Designing a minibinder against a CBS domain-containing protein

The surface that our binder covered, on a CBS domain-containing protein, ran across two helices and onto the neighboring loops and strands. It mixed exposed hydrophobic side chains with charged ones, many of them arginines.

Target sequence: MIPVKEVMTRNVITFREDTPVDEIATTLASKRITGAPVIGSDGHVTGIVSEVDVFSKKGKVARDIMSSHVITVSEDTGIDEAARLLIGERIRRVPVIKNGKMVGLLSRSDVLDFFASTRWTCNICGRWERGLEMPERCHSCSSTDIRLERADPGH

Starting binder: MTIEEEIEEIGDDPEDVRALLKRVLKEYPGISRDDAEIIMQLFGEDELDPRERKAAVDFIRNLARRAQ

Predicted structure:
Amino acid sequence: MIPVKEVMTRNVITFREDTPVDEIATTLASKRITGAPVIGSDGHVTGIVSEVDVFSKKGKVARDIMSSHVITVSEDTGIDEAARLLIGERIRRVPVIKNGKMVGLLSRSDVLDFFASTRWTCNICGRWERGLEMPERCHSCSSTDIRLERADPGH
Amino acid sequence: MTIEEEIEEIGDDPEDVRALLKRVLKEYPGISRDDAEIIMQLFGEDELDPRERKAAVDFIRNLARRAQ
Repeated sequence: MIPVKEVMTRNVITFREDTPVDEIATTLASKRITGAPVIGSDGHVTGIVSEVDVFSKKGKVARDIMSSHVITVSEDTGIDEAARLLIGERIRRVPVIKNGKMVGLLSRSDVLDFFASTRWTCNICGRWERGLEMPERCHSCSSTDIRLERADPGH
Repeated sequence: MTIEEEIEEIGDDPEDVRALLKRVLKEYPGISRDDAEIIMQLFGEDELDPRERKAAVDFIRNLARRAQ
């Protein structure tokens, strides 16, 4: 099981509840992101604001336009479980929490990037496959001696 | 037409990229069927944002190279 803390985005752009909508729009554009968490004065996640919210909702500050029902996961949640949560709740991103505070953000692209950059390699025969979880056995030689390799994604 | 030729032809259209991603996941034999299903459902019917589109294109190109 691979926990989300291994794959999540850590340096997350966030807004305060009183961040002006114009500033939100500018930041999303300049940072080339489509949404970000809103953090309350106590450091907890209170919402998520997106480009769609900026363009489709009326308001002066983040609190006025954000989605306030925020689904989160713990940093120890498995990436396969987190992916199923994104699917089931039909959301694009989920804040990752440790001790009540946000420590990262997991997005659909983070899951795909993980899937693309990893290999489950058999230590006996050297064959490999991609997957969100370790296979029970190598499909070529039936060994259970399998390791996770992370290929450089070619950034 | 090869997958490499298809990815070059579809350009930036998010819907075309999403459709190609799903087809590649269905047809590529080196992927666990459970994991292919998760990835296909993850991107569902939603429009891809620019970051998601880039991740999908990179993934498709990576698979096309390794399938050869």

All the structures and binding outcomes described here came from computation, and none was measured. In each trial, a script made substitutions in the best design so far, and the variant was compared with that design. Substituted residues always belonged to the 68-residue binder, and any residue numbered above 68 was the target's.

1. Lysine in place of Ser32, with glutamate in place of Leu42, was predicted to be strongly deleterious. Ser32 had only grazed the target, but Leu42, on the binder's third helix, had nestled among the target's Leu86, Ile87, Arg108 and Val111. The variant had no reliable pose, plausibly because burying a charge there is costly.

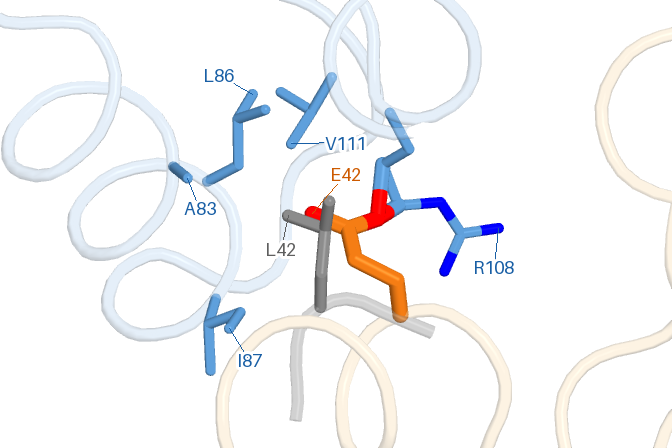
Glutamate in place of Leu42, with the old side chain gray, the new one orange, and target residues including Leu86, Ile87 and Val111 blue. Dashes in these pictures mark polar contacts in a single prediction; a bond that most other predictions lack is treated as absent in the text.

2. Proline in place of Gly30 and serine in place of Ala56 were together predicted to be deleterious. Loop position 30 stayed at the fringe, while position 56, on the fourth helix, lost its light touch on the target's Leu112. The binder shifted, and its Glu52 lost a salt bridge to Arg108. Either substitution could have been responsible.

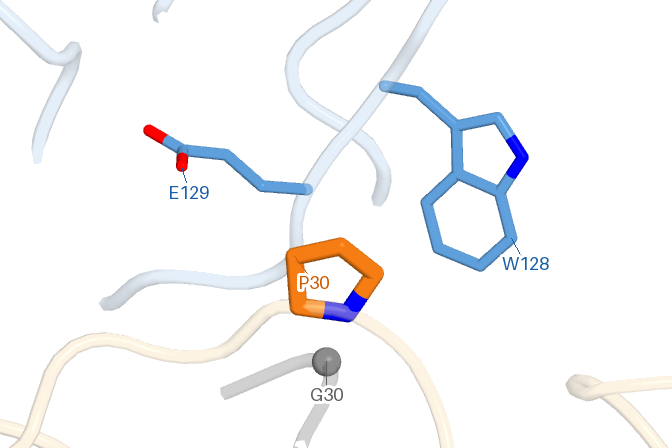
Proline in place of Gly30, near the target's Trp128 and Glu129.

3. Arginine in place of Lys54 was predicted to be neutral and was not kept. At this fourth-helix position, neither side chain made lasting contact with the target, and the charge was unchanged.

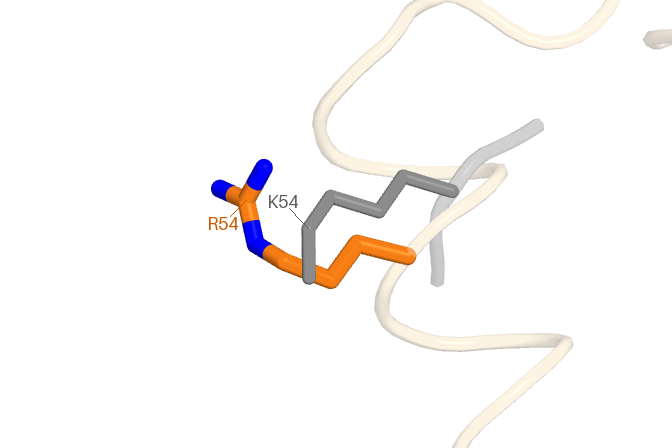
Arginine in place of Lys54, with no target residue near enough to draw.

4. Next came glutamate in place of Asp35, predicted to be deleterious. From the third helix, aspartate had lain against the target's Phe115, Gly131 and Leu132, hydrogen bonding to the Leu132 backbone. Glutamate lost Leu132 altogether, suggesting that its extra methylene fitted poorly.

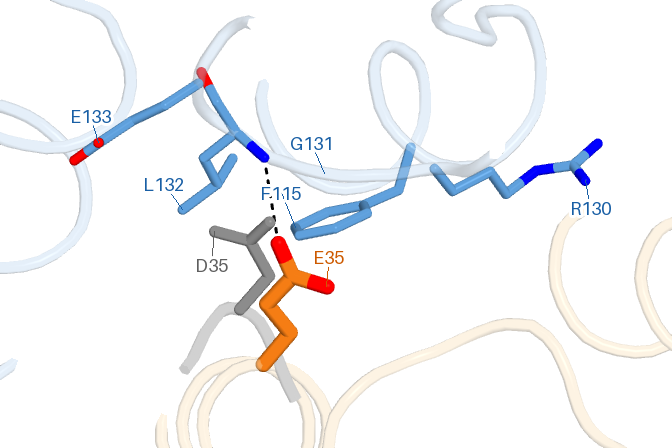
Glutamate in place of Asp35, beside the target's Phe115, Gly131 and Leu132.

5. Arginine in place of Ile38, paired with isoleucine in place of Leu48, was predicted to be strongly deleterious. Ile38 had rested on the target's Leu132, whereas Leu48, in a loop, had no regular partner. The variant could not be placed confidently, perhaps because a charged group had replaced a hydrophobic contact.

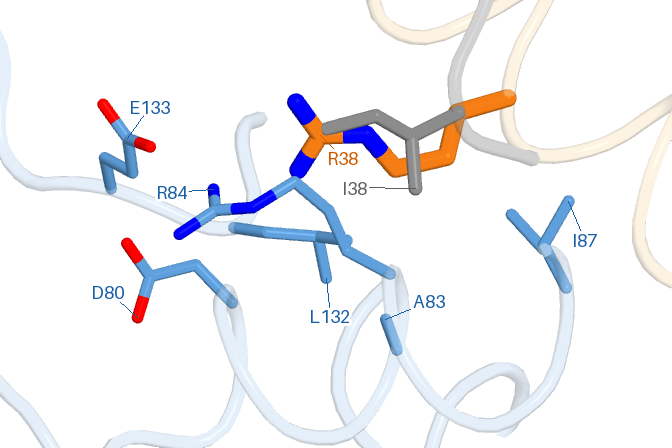
Arginine in place of Ile38, near the target's Arg84, Ile87 and Leu132.

6. Aspartate in place of Gly30 and serine in place of Glu52 were predicted to be deleterious. Asp30 gained a salt bridge to the target's Arg127, but position 52 gave up its bridges to Arg92 and Arg108, and the binder's Asp46 also lost Arg108. The central losses probably outweighed the peripheral gain.

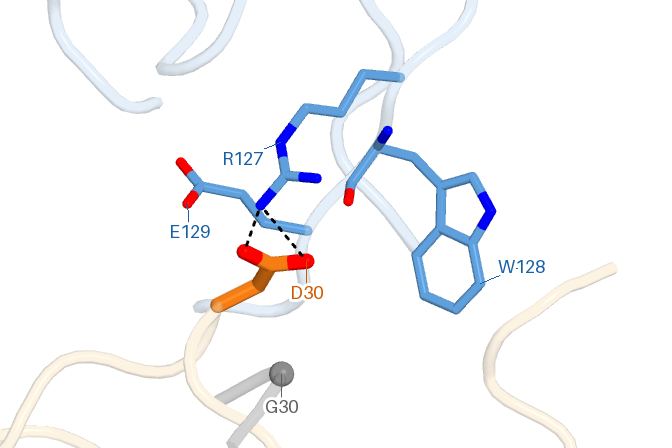
Aspartate in place of Gly30, beside the target's Arg127, Trp128 and Glu129.

7. Asparagine in place of Asp35, phenylalanine in place of Glu45 and aspartate in place of Glu52 were predicted to be beneficial, and all were carried forward. Where Glu45 had lacked a steady partner, the new ring leaned on the target's Arg90 and Ile91. Asn35 preserved the hydrogen bond to Leu132, and Asp52 still paired with Arg108, though no longer with Arg92. The added packing was a plausible cause, but no variant isolated it.

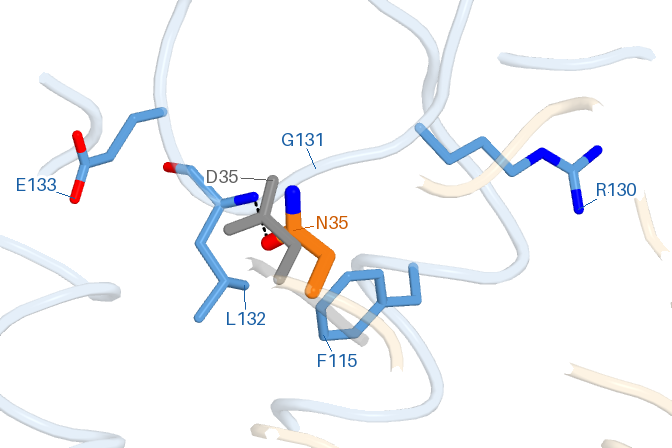
Asparagine in place of Asp35, with the target's Phe115, Gly131 and Leu132.

8. This trial combined leucine in place of Ile39, serine in place of Asp52 and aspartate in place of Asn62, and was predicted to be strongly deleterious. Ile39 had covered the target's Leu112 and Phe115, Asp52 had paired with Arg108, and Asn62 had been marginal. No dependable pose emerged, so the lost charge pair and reshaped packing remained only suspects.

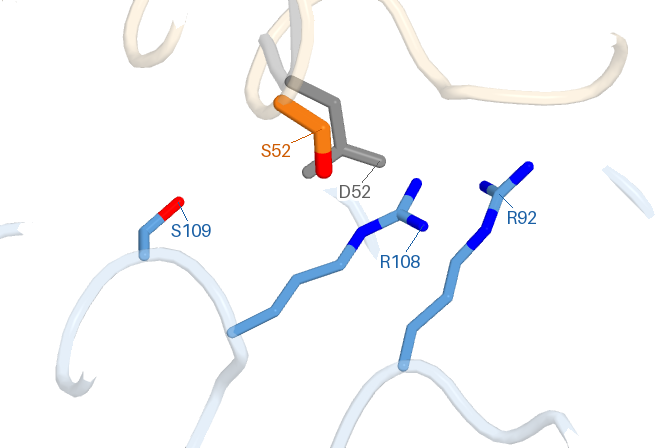
Serine in place of Asp52, laid onto the earlier design's pose near the target's Arg92, Arg108 and Ser109.

9. Alanine in place of Glu47, lysine in place of Asn62 and glutamate in place of Arg66 were predicted to be deleterious. Lys62 reached the target's Ala116, and Glu66 turned a like-charge encounter with Arg130 into a salt bridge. However, position 47 lost its backbone hydrogen bond to Arg92, and Phe45 slipped off Ile91. Disturbing that binder loop may have cost more than the helix gained.

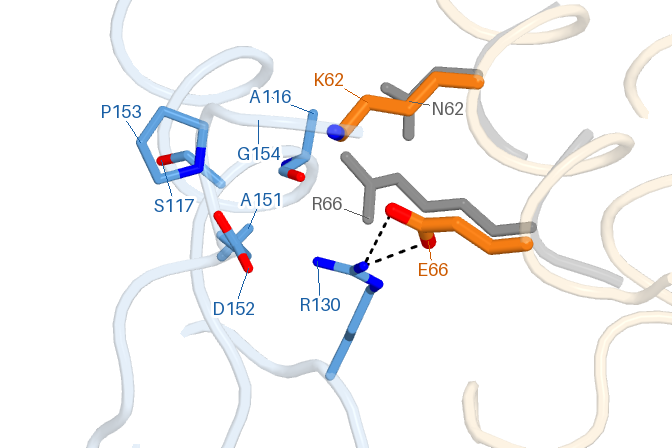
Glutamate in place of Arg66 and lysine in place of Asn62, near the target's Ala116 and Arg130.

10. Isoleucine in place of Ala56, on its own, was predicted to be beneficial and joined the best design so far. Alanine had scarcely reached the target's Leu112, while isoleucine settled against it. The larger hydrophobic side chain presumably filled spare room there.

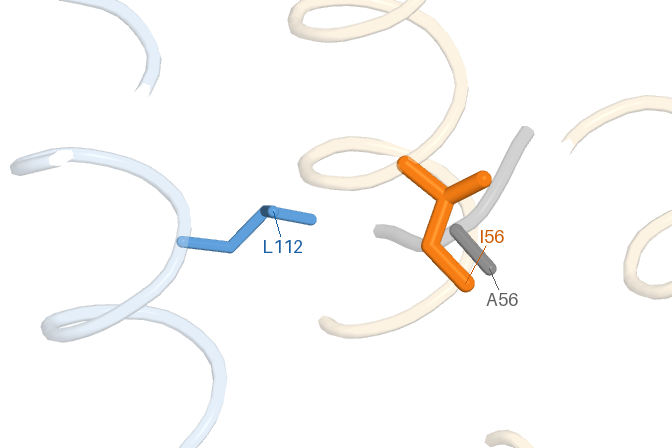
Isoleucine in place of Ala56, beside the target's Leu112.

11. Tyrosine in place of Asp58 and aspartate in place of Arg66 were predicted to be beneficial, and both were kept. Tyr58 brought a previously idle position onto the target's Ala116. Asp66 maintained contact with Trp128 and added salt bridges to Arg119 and Arg130. An acid seemed suited to this basic patch, although its share could not be separated from the tyrosine's.

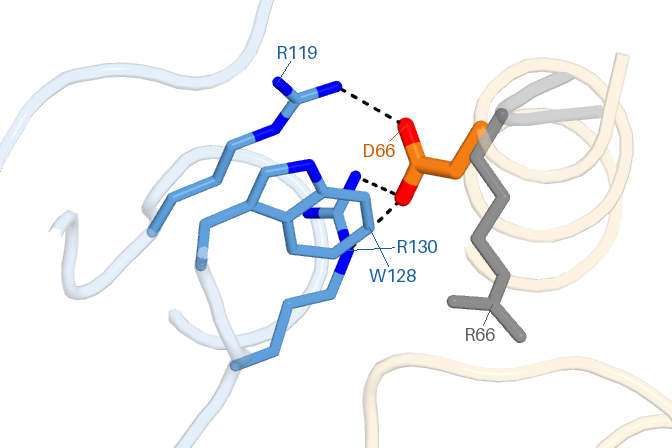
Aspartate in place of Arg66, among the target's Arg119, Trp128 and Arg130.

12. Phenylalanine in place of Leu42, tryptophan in place of Phe43 and alanine in place of Arg51 were predicted to be strongly deleterious. The bulkier residues retained their predecessors' partners, with Phe42 also reaching the target's Ala83, while Ala51 lost salt bridges to Asp110 and Asp113. Crowding at the center was one possible explanation, and the shortened side chain at position 51 another.

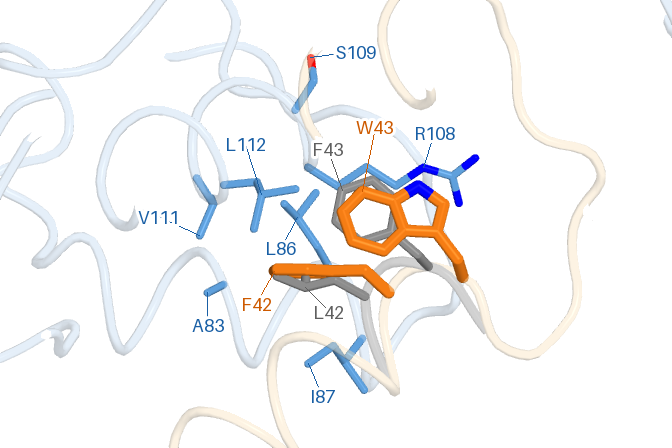
Phenylalanine in place of Leu42 and tryptophan in place of Phe43, near the target's Ile87, Arg108 and Leu112.

13. Then came aspartate in place of Leu42 with leucine in place of Phe45, a pair predicted to be strongly deleterious. It put an acid where leucine had met the target's Leu86, Ile87 and Val111, and removed the ring from Arg90 and Ile91. As with glutamate at position 42, no trustworthy pose remained, again suggesting that this patch disfavored an acid.

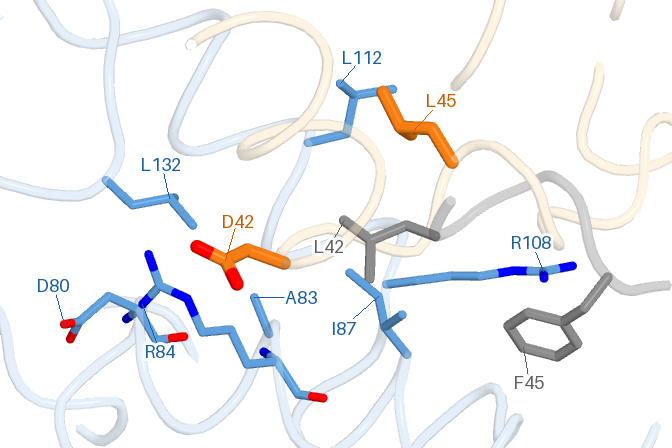
Aspartate in place of Leu42 and leucine in place of Phe45, laid onto the earlier design's pose near the target's Ile87 and Arg108.

14. Threonine in place of Asn35, methionine in place of Ile39 and tyrosine in place of Arg65 were predicted to be strongly deleterious. Yet Thr35 gained a hydrogen bond to the target's Leu132 backbone, Met39 extended its reach to Val111 and Leu132, and the formerly unengaged position 65 met Gly154 and His155. The contacts did not explain this result.

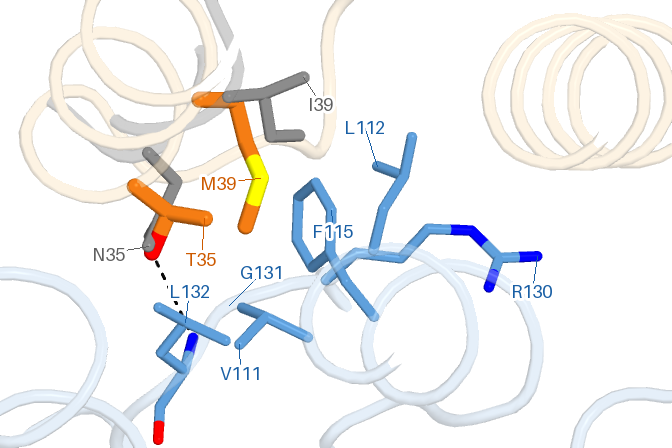
Threonine in place of Asn35 and methionine in place of Ile39, near the target's Val111, Phe115 and Leu132.

15. Valine in place of Phe43, together with aspartate in place of Phe45, was predicted to be deleterious. Valine still touched the target's Leu112 but held Arg108 only through a backbone hydrogen bond, and Asp45 let go of Arg90 and Ile91. The binder's Ile39 and Ile56 also left Leu112, so removing the rings appeared to loosen the surrounding packing.

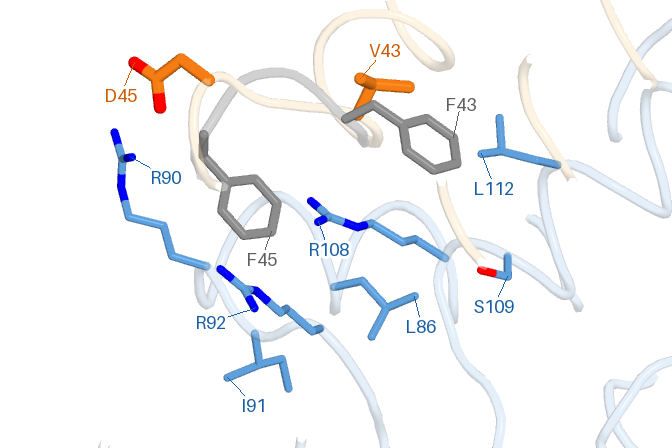
Valine in place of Phe43 and aspartate in place of Phe45, near the target's Arg90, Ile91, Arg108 and Leu112.

16. Glutamine in place of Arg51 was predicted to be neutral, so arginine stayed. Salt bridges to the target's Asp110 and Asp113 gave way to hydrogen bonds with Ser107 and Ser109. Apparently a positive charge was dispensable here when other polar contacts replaced it.

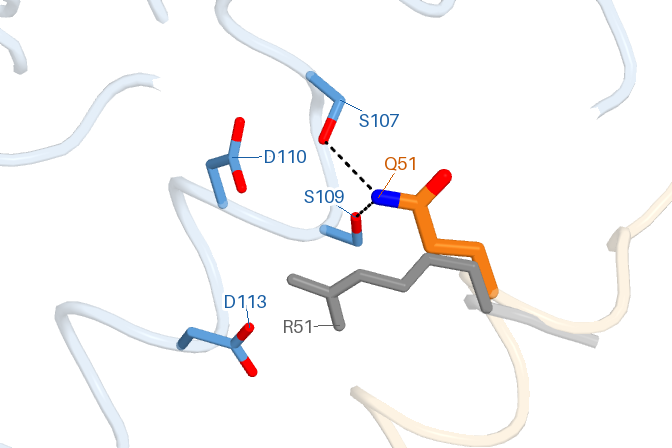
Glutamine in place of Arg51, with the target's Ser107, Ser109, Asp110 and Asp113.

17. Isoleucine in place of Leu42, valine in place of Phe43 and methionine in place of Phe45 were predicted to be strongly deleterious. These positions lost their packing against the target's Leu86, Arg108 and Ile91, respectively, and the binder's Glu47 and Asp49 both lost Arg92. Since every replacement was hydrophobic, shape probably mattered as well.

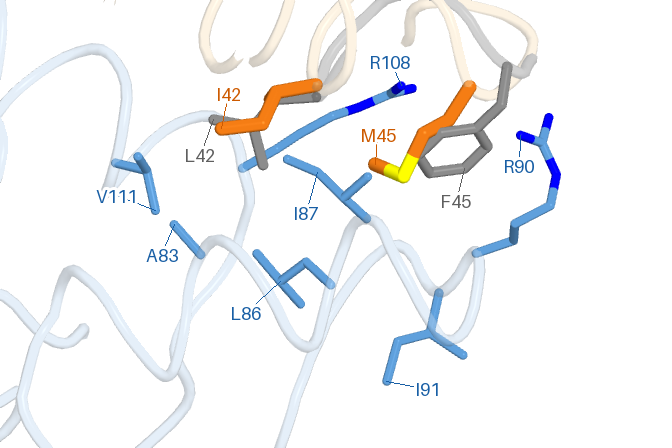
Isoleucine in place of Leu42 and methionine in place of Phe45, near the target's Leu86, Ile87, Arg90 and Ile91.

The best design overall came from trial 11 and carried Asn35, Phe45, Asp52, Ile56, Tyr58 and Asp66. Together these substitutions were predicted to be strongly beneficial relative to the start, with a confidently modelled interface.

Final binder: MTIEEEIEEIGDDPEDVRALLKRVLKEYPGISRDNAEIIMQLFGFDELDPRDRKAIVYFIRNLARDAQ

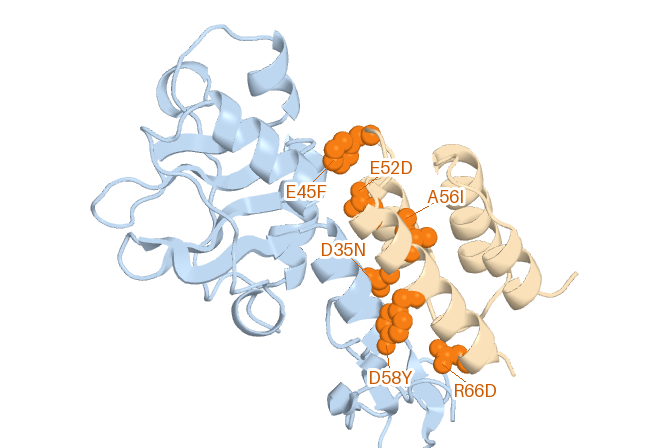
The whole final complex, with the target pale blue, the binder pale orange and the side chains that differ from the start as orange spheres.

So what did this target want from a binder? The predictions favored a closely fitted hydrophobic center: leucine at binder position 42 against the target's Leu86, Ile87 and Val111, with phenylalanine at 43 and isoleucine at 56 against Leu112. The binder's Ile38, Ile39 and Phe59 extended that face across the target's Phe115 and Leu132. Favored combinations also placed rings at 45 and 58, against the target's Ile91 and Ala116.

Around this center, the best predicted design had acids at binder positions 46, 49 and 52 facing the target's Arg92 and Arg108, another at 66 facing Arg119 and Arg130, and a short polar side chain at 35. Positions 51 and 54 tolerated the polar substitutions tried alone. The predictions disfavored glutamate at 35 and combinations that put an acid at 42, arginine at 38 or serine at 52, or that reshaped the side chains at 39, 42 and 43, even when new contacts appeared.